User: The target is a DUF2922 domain-containing protein from Vagococcus.

Target sequence: MYESISKKLQLIFVNGAGSSNTISPRLFREELTSPEVQSWMDRFCELGLFYSTDKQMPLYTEKKAARIVETKTTEIFNVSKDGDSPELG

Starting nanobody, numbered sequentially along the chain: QVQLVESGGGLVQAGDSLRLSCAASGLTSYILAMGWFRQAPGREREFVASILYNGPTSYGTDSVKGRFAISRDNAKNTMYLQMNSLKPEDTAVYYCAALVFPDGYNLYSYWGQGTQVTVSS

Predicted starting complex, target first:
């Protein structure tokens, strides 16, 4: 068996229609603090630069939440990878 | 850290076109947006255009939006600014900038050295 863990940062904003829009940085440092992330998201909203062209509404008006989502995958087998793969517990 | 190198500037006549390029290197996976700013002598730096990592674009004025187009080649970490129907008032140093999470109070925290665009009448 093979086991992997991936982490995804989600920066969740409210758009001009009251729905959510998310930015997911591809890389981020592990020691992010709540005040730091909140401050960045507030300043990103203050840019006011990005709009939906077909709805003529802002995409990032207010911060909503930020979270790190971990996905643990336990692969029981994979014929494409299994040859000399180590056993995973 | 991210390094940005602009190219494609030069001297042209009114009505001509230029395409500016900005190549990014270093920790490019941290880049959330790239953009163009310009500064004419004696004036404050002006936002021209930006493109977010997931596609949305923004332009500083209606005049720029009708003549300039920003685009990005993610495989090459390169952003482009196609400038059409150039006017003498477009004369400026054009700077490439990158917005990197969660750096800095000035969101666009990485800057190139600039490339001169001069439009003669």
């Amino acid at each position: 068996m093979y086991e992997s863990i991936s982490k995804k940062l989600q920066l969740i904003f409210v758009n001009g229609a009251g729905s959510s829009n998310t930015i997911s940085p591809r890389l981020f440092r592990e020691e992010l603090t709540s005040p730091e992330v909140q401050s960045w998201m507030d300043r990103f909203c203050e840019l006011g630069l990005f709009y939906s062209t077909d709805k003529q509404m802002p995409l990032y008006t207010e911060k909503k939440a930020a979270r790190i989502v971990e996905t643990k995958t336990t692969e029981i087998f994979n014929v494409s990878k299994d040859g000399d793969s180590p056993e995973l517990g | 850290q991210v390094q940005l190198v602009e190219s494609g500037g030069g001297l042209v006549q009114a009505g001509d076109s230029l395409r500016l390029s900005c190549a990014a290197s270093g920790l490019t996976s941290y880049i959330l947006a790239m953009g163009w700013f310009r500064q004419a002598p004696g004036r404050e730096r002006e936002f021209v255009a930006s493109i977010l990592y997931n596609g949305p674009t923004s332009y500083g004025t209606d005049s720029v939006k009708g003549r300039f187009a920003i685009s990005r080649d993610n495989a090459k970490n390169t952003m482009y600014l196609q400038m059409n129907s150039l006017k003498p008032e477009d004369t400026a140093v054009y700077y490439c900038a990158a917005l990197v999470f969660p750096d800095g109070y000035n969101l666009y925290s990485y800057w190139g050295q600039g490339t001169q665009v001069t439009v003669s009448s």

All structures and binding effects here, however plausible, are computed rather than measured.

The first variant has Y to F at position 30, P to I at 56, V to P at 100 and Y to W at 108. How does it compare?

Model: It is a better predicted binder and becomes the baseline. In CDR1, Y30 touches the target's L27, while F30, without the hydroxyl, also reaches P25 and R26. In CDR2, P56 hardly meets the target's F50, whereas the longer, nonpolar I56 rests against its L59. In CDR3, position 100 still only grazes the target's W40, and 108 stays against its L49. Broader hydrophobic contact may explain the gain, but no single substitution can take the credit.

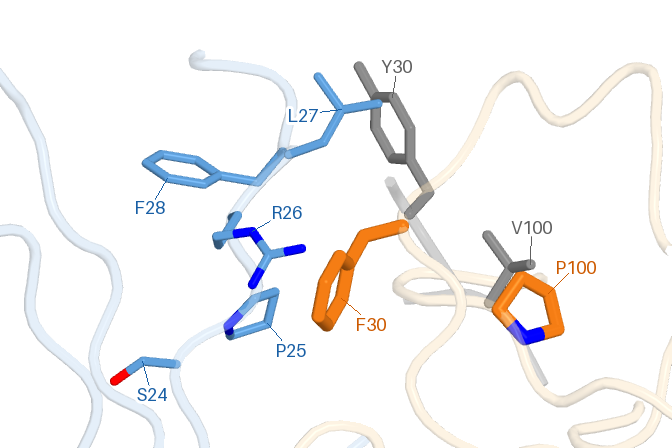
Y to F at position 30 and V to P at 100 near target residues S24 to F28, with old side chains gray, new ones orange and the target's residues blue. Throughout, dashed lines are the polar contacts of just the one model drawn; only those that persist from model to model count as bonds in the text.

User: What about S to R at position 50?

Model: This is far inferior by the score, and the complex cannot be modelled reliably. The small S50 of CDR2 sits at the edge of contact with the target's L49 and F50. A long, charged arginine probably fits poorly beside these nonpolar residues.

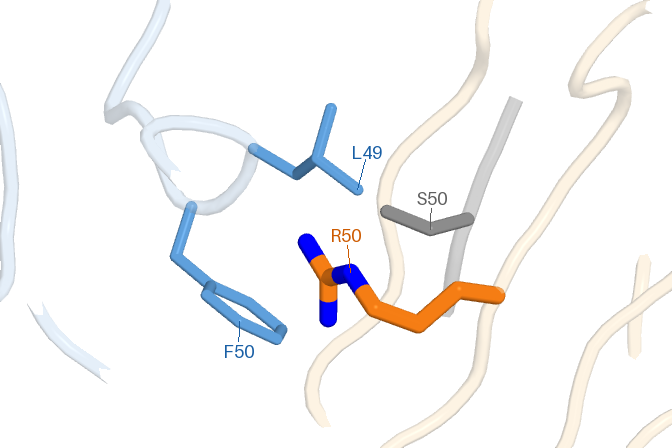
S to R at position 50, beside the target's L49 and F50.

User: And Y to S at position 53, S to M at 58, P to F at 100 and W to L at 108, together?

Model: Computed binding goes down sharply, with no trustworthy placement of the nanobody. In the baseline, Y53 hydrogen-bonds to the target's S24 backbone, and S58 to the backbone of its L49 and Y51, bonds that a methionine side chain could not replace. P100 lies near the target's W40, and W108 covers its L49. Any of the four substitutions could contribute.

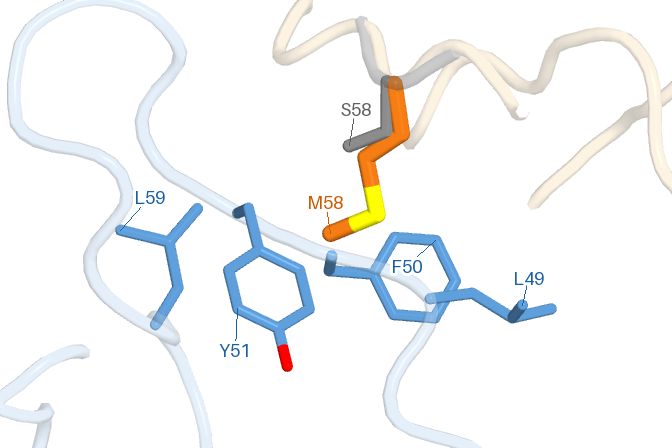
S to M at position 58, laid onto the baseline's pose, with the target's L49, F50, Y51 and L59.

User: What does F to Y at position 101 do?

Model: It is predicted to be harmful. F101, in CDR3, nestles among the target's L9, L11, P25, L32 and W40. Tyrosine keeps these contacts except the one with L32, but its hydroxyl finds no hydrogen-bond partner on the target. An unpaired polar group in such oily surroundings is a likely cost.

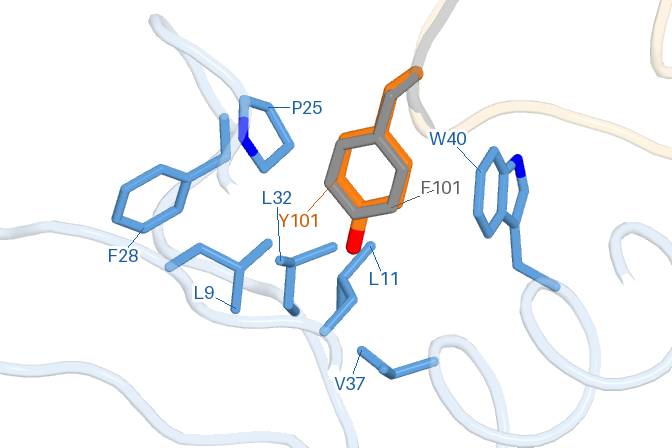
F to Y at position 101, among the target's L9, L11, P25, F28, L32, V37 and W40.

User: How does Y to S at position 53 fare alone?

Model: The score is about the same, so the baseline stays. Serine gives up the tyrosine's contact and hydrogen bond with the target's S24 and only brushes I23, while the backbone of the binder's P100 gains a bond to the target's W40. The ring seems dispensable, which suggests that the earlier four-substitution variant suffers from its other changes or their combination.

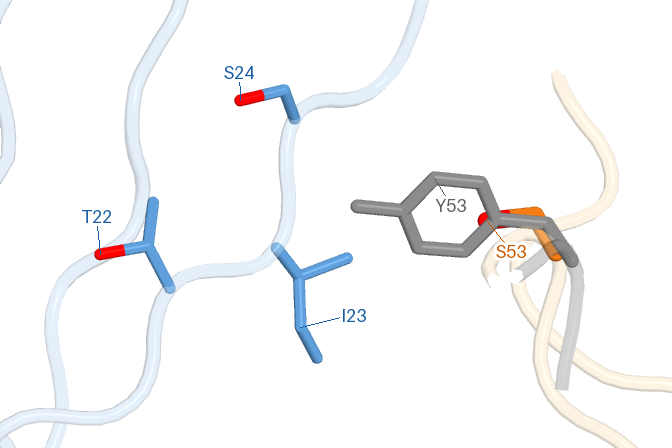
Y to S at position 53, next to the target's T22, I23 and S24.

User: What happens with S to E at position 50?

Model: The result is a poorer predicted binder. Glutamate makes fuller contact than serine with the target's L49 and F50, and even hydrogen-bonds to that phenylalanine's backbone. Burying a charge there probably costs more than these contacts return. With arginine also unfavorable, the position appears to suit a small, neutral residue.

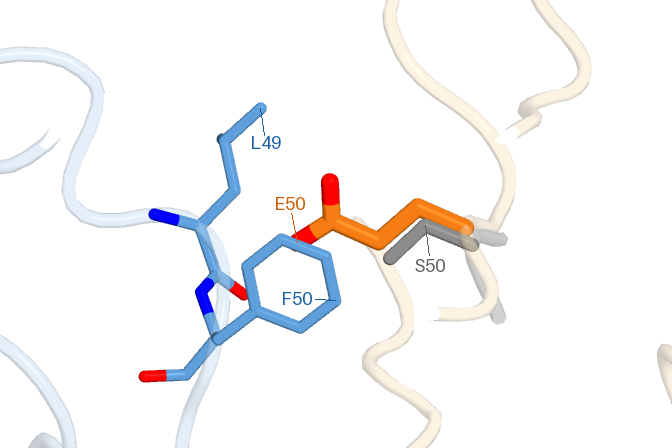
S to E at position 50, with the target's L49 and F50.

User: And F to D at position 30?

Model: Computed binding goes down. The phenylalanine lies along the target's P25, R26 and L27. Aspartate keeps L27 and hydrogen-bonds to the R26 backbone, but that apparently does not make up for losing the ring's broad nonpolar surface.

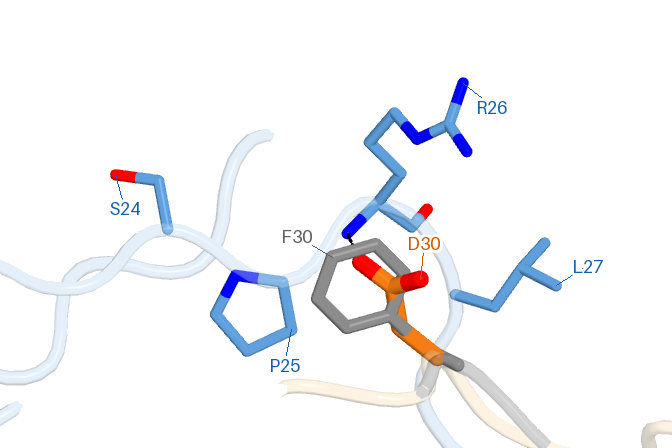
F to D at position 30, by the target's S24, P25, R26 and L27.

User: How about F to N at position 101?

Model: That variant is inferior by the score. Asparagine retains contact with the target's P25 and bonds to its L27 backbone, but no longer reaches L9, L11, L32 or W40. A short, polar side chain presumably leaves this hydrophobic pocket underfilled.

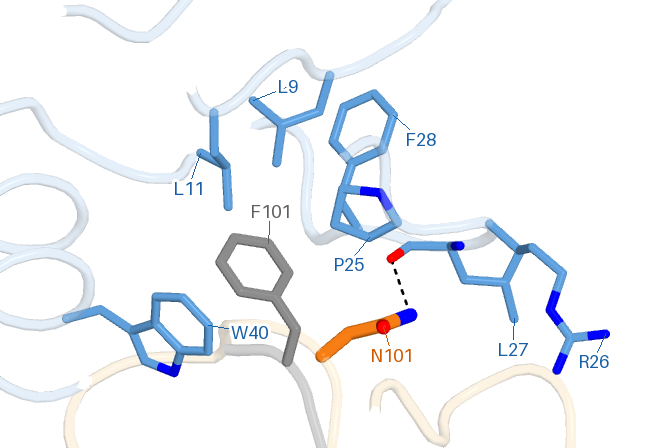
F to N at position 101, with the target's L9, L11, P25, R26, L27, F28 and W40.

User: What about F to I at position 101?

Model: Isoleucine is predicted to be very harmful. It touches only the target's P25 and F28, losing the ring's contacts with L9, L11, L32 and W40. Being nonpolar is apparently not enough, and the pocket seems to need phenylalanine's reach and flat shape. The contacts don't explain why isoleucine fares worse than asparagine.

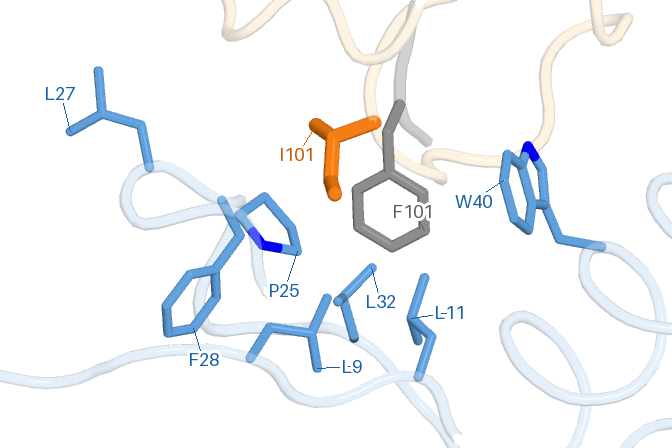
F to I at position 101, with the target's L9, L11, P25, L27, F28, L32 and W40.

User: What comes of P to L at position 102?

Model: Computed binding goes up, and this variant becomes the baseline. The CDR3 proline touches the target's L32, whereas leucine extends to E36 and W40 on its helix. The added contact with the tryptophan plausibly outweighs the losses, which include a hydrogen bond from the binder's G104 backbone to the target's R43.

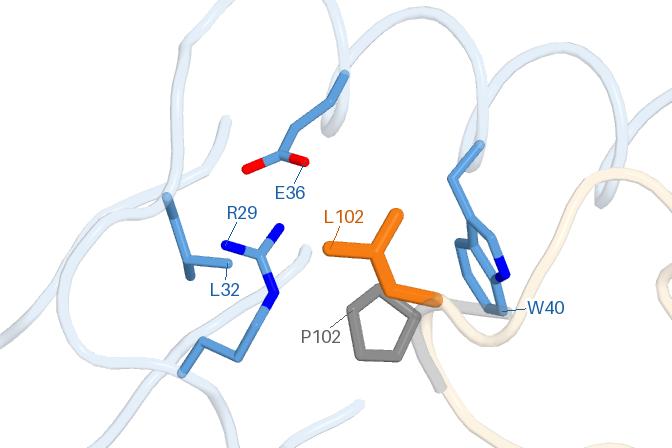
P to L at position 102, near the target's R29, L32, E36 and W40.

User: And Y to N at position 53?

Model: It is superior by the score and is carried into the baseline. Asparagine drops the tyrosine's contact with the target's I23 but keeps the hydrogen bond to the S24 backbone, which serine lacks. CDR1 also resettles: the binder's F30 leaves the target's P25 and R26, while its S29 forms backbone-to-backbone bonds with R26 and L27. Keeping the S24 bond with less bulk may allow this pairing.

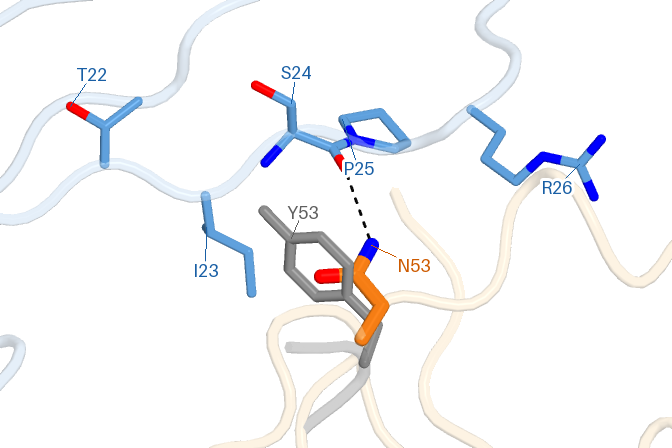
Y to N at position 53, alongside target residues T22 to R26.

User: What is the effect of F to E at position 30?

Model: It makes a poorer predicted binder. F30 now lies against the target's L27 and F28. Glutamate leaves F28, touches P25, R26 and L27, and forms a salt bridge with R26, but the binder's S29 loses both backbone bonds. As with aspartate, a new polar interaction seems a poor exchange for the ring.

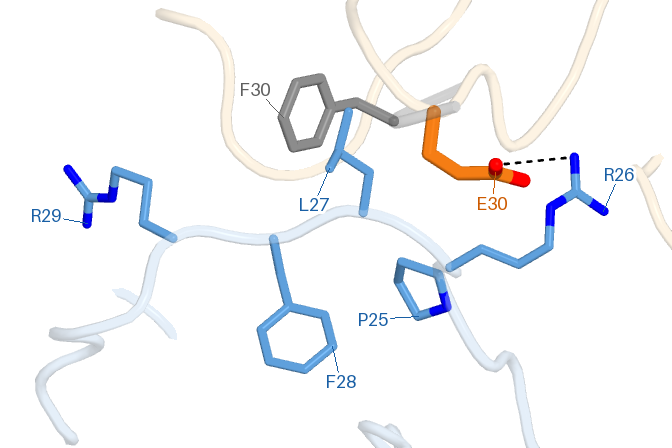
F to E at position 30, alongside target residues P25 to R29.

User: How does L to T at position 99 do?

Model: Computed binding drops steeply. L99, in CDR3, sits against the target's W40 and F44. The shorter, more polar threonine loses F44 and scarcely reaches W40, probably leaving a gap beside these aromatic rings.

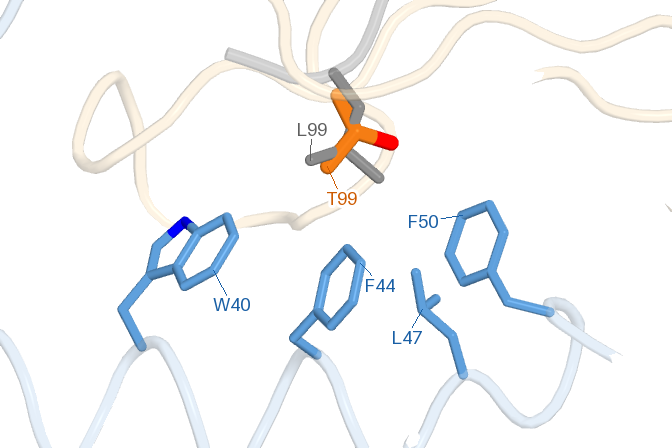
L to T at position 99, facing the target's W40, F44, L47 and F50.

User: What about combining F to L at position 30, T to S at 57, S to G at 58 and L to N at 107?

Model: The combination is predicted to be harmful. The binder's L30 keeps the target's L27 but loses F28. Position 57 has only marginal contacts either way, while G58 forfeits the serine's bonds to the target's L49 and Y51 backbone. In CDR3, N107 still meets the target's R43 and L47 and bonds to the R43 backbone, but loses the leucine's contact with W40. These losses cannot be weighed separately.

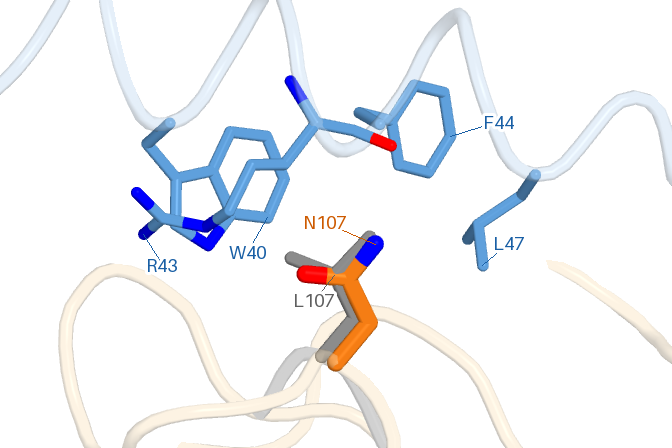
L to N at position 107, with the target's W40, R43, F44 and L47.

User: And Y to W at position 105?

Model: It is predicted to be harmless but no help, so tyrosine stays. Both CDR3 residues hydrogen-bond to the target's R43 through their own backbone. Only tyrosine also leans against R43, and that contact seems to matter little.

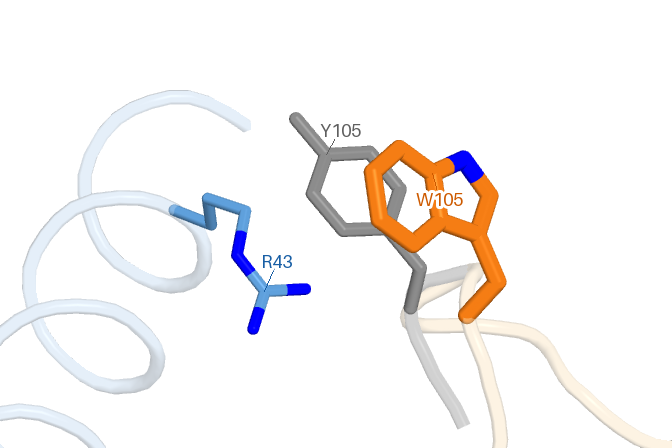
Y to W at position 105, beside the target's R43.

User: What does L to F at position 99 give?

Model: It gives a much poorer predicted binder. Phenylalanine keeps the target's W40 and F44 and adds L47, but neighboring contacts suffer: the binder's L32, A33 and L52 lose the target's S24, F50 and I23, respectively. The larger ring may push the surfaces out of alignment. Given the threonine result, this site appears to need a closely matched size.

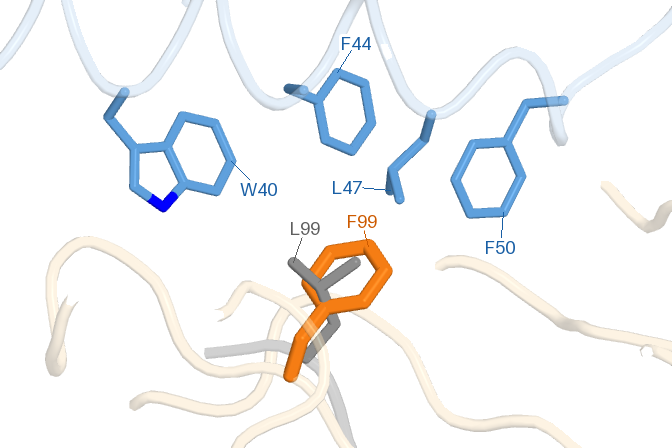
L to F at position 99, with the target's W40, F44, L47 and F50.

User: Which design is best overall, and what does this target want from a binder?

Model: The best is the current baseline, a far better predicted binder than the start, with a confidently modelled interface. It carries Y to F at position 30, Y to N at 53, P to I at 56, V to P at 100, P to L at 102 and Y to W at 108.

Its sequence is: QVQLVESGGGLVQAGDSLRLSCAASGLTSFILAMGWFRQAPGREREFVASILNNGITSYGTDSVKGRFAISRDNAKNTMYLQMNSLKPEDTAVYYCAALPFLDGYNLWSYWGQGTQVTVSS

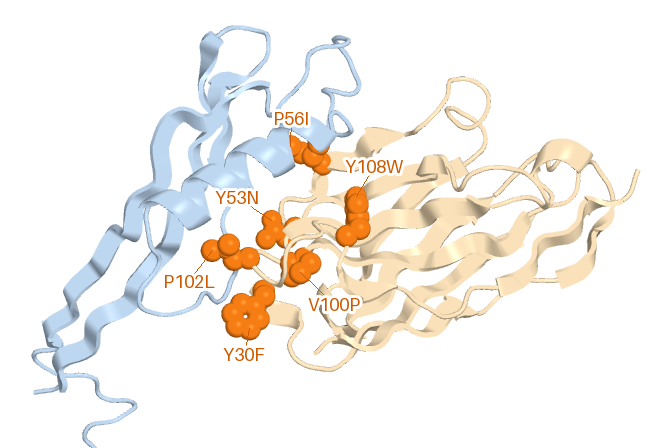
The whole final complex, with the target pale blue, the binder pale orange and side chains that differ from the start as orange spheres.

The predictions favor a closely fitted hydrophobic core from CDR3: phenylalanine at 101 in the pocket lined by the target's L9, L11, P25 and W40, leucine at 99 against W40 and F44, and leucine at 102 against E36 and W40. The binder's L32, L52, I56, L107 and W108 extend this nonpolar surface, though none is tested alone.

Around that core, they favor phenylalanine at 30, a small, neutral residue at 50, and hydrogen bonds to the target's backbone, from N53 to S24 and probably from S29 to R26 and L27 and from S58 to L49 and Y51. Position 105 accepts tyrosine or tryptophan.

They argue against charge at 50, acidic residues at 30, polar or smaller replacements at 101, and either shrinking or enlarging 99. On this target, an added hydrogen bond or salt bridge is not predicted to help when it disrupts a good nonpolar fit.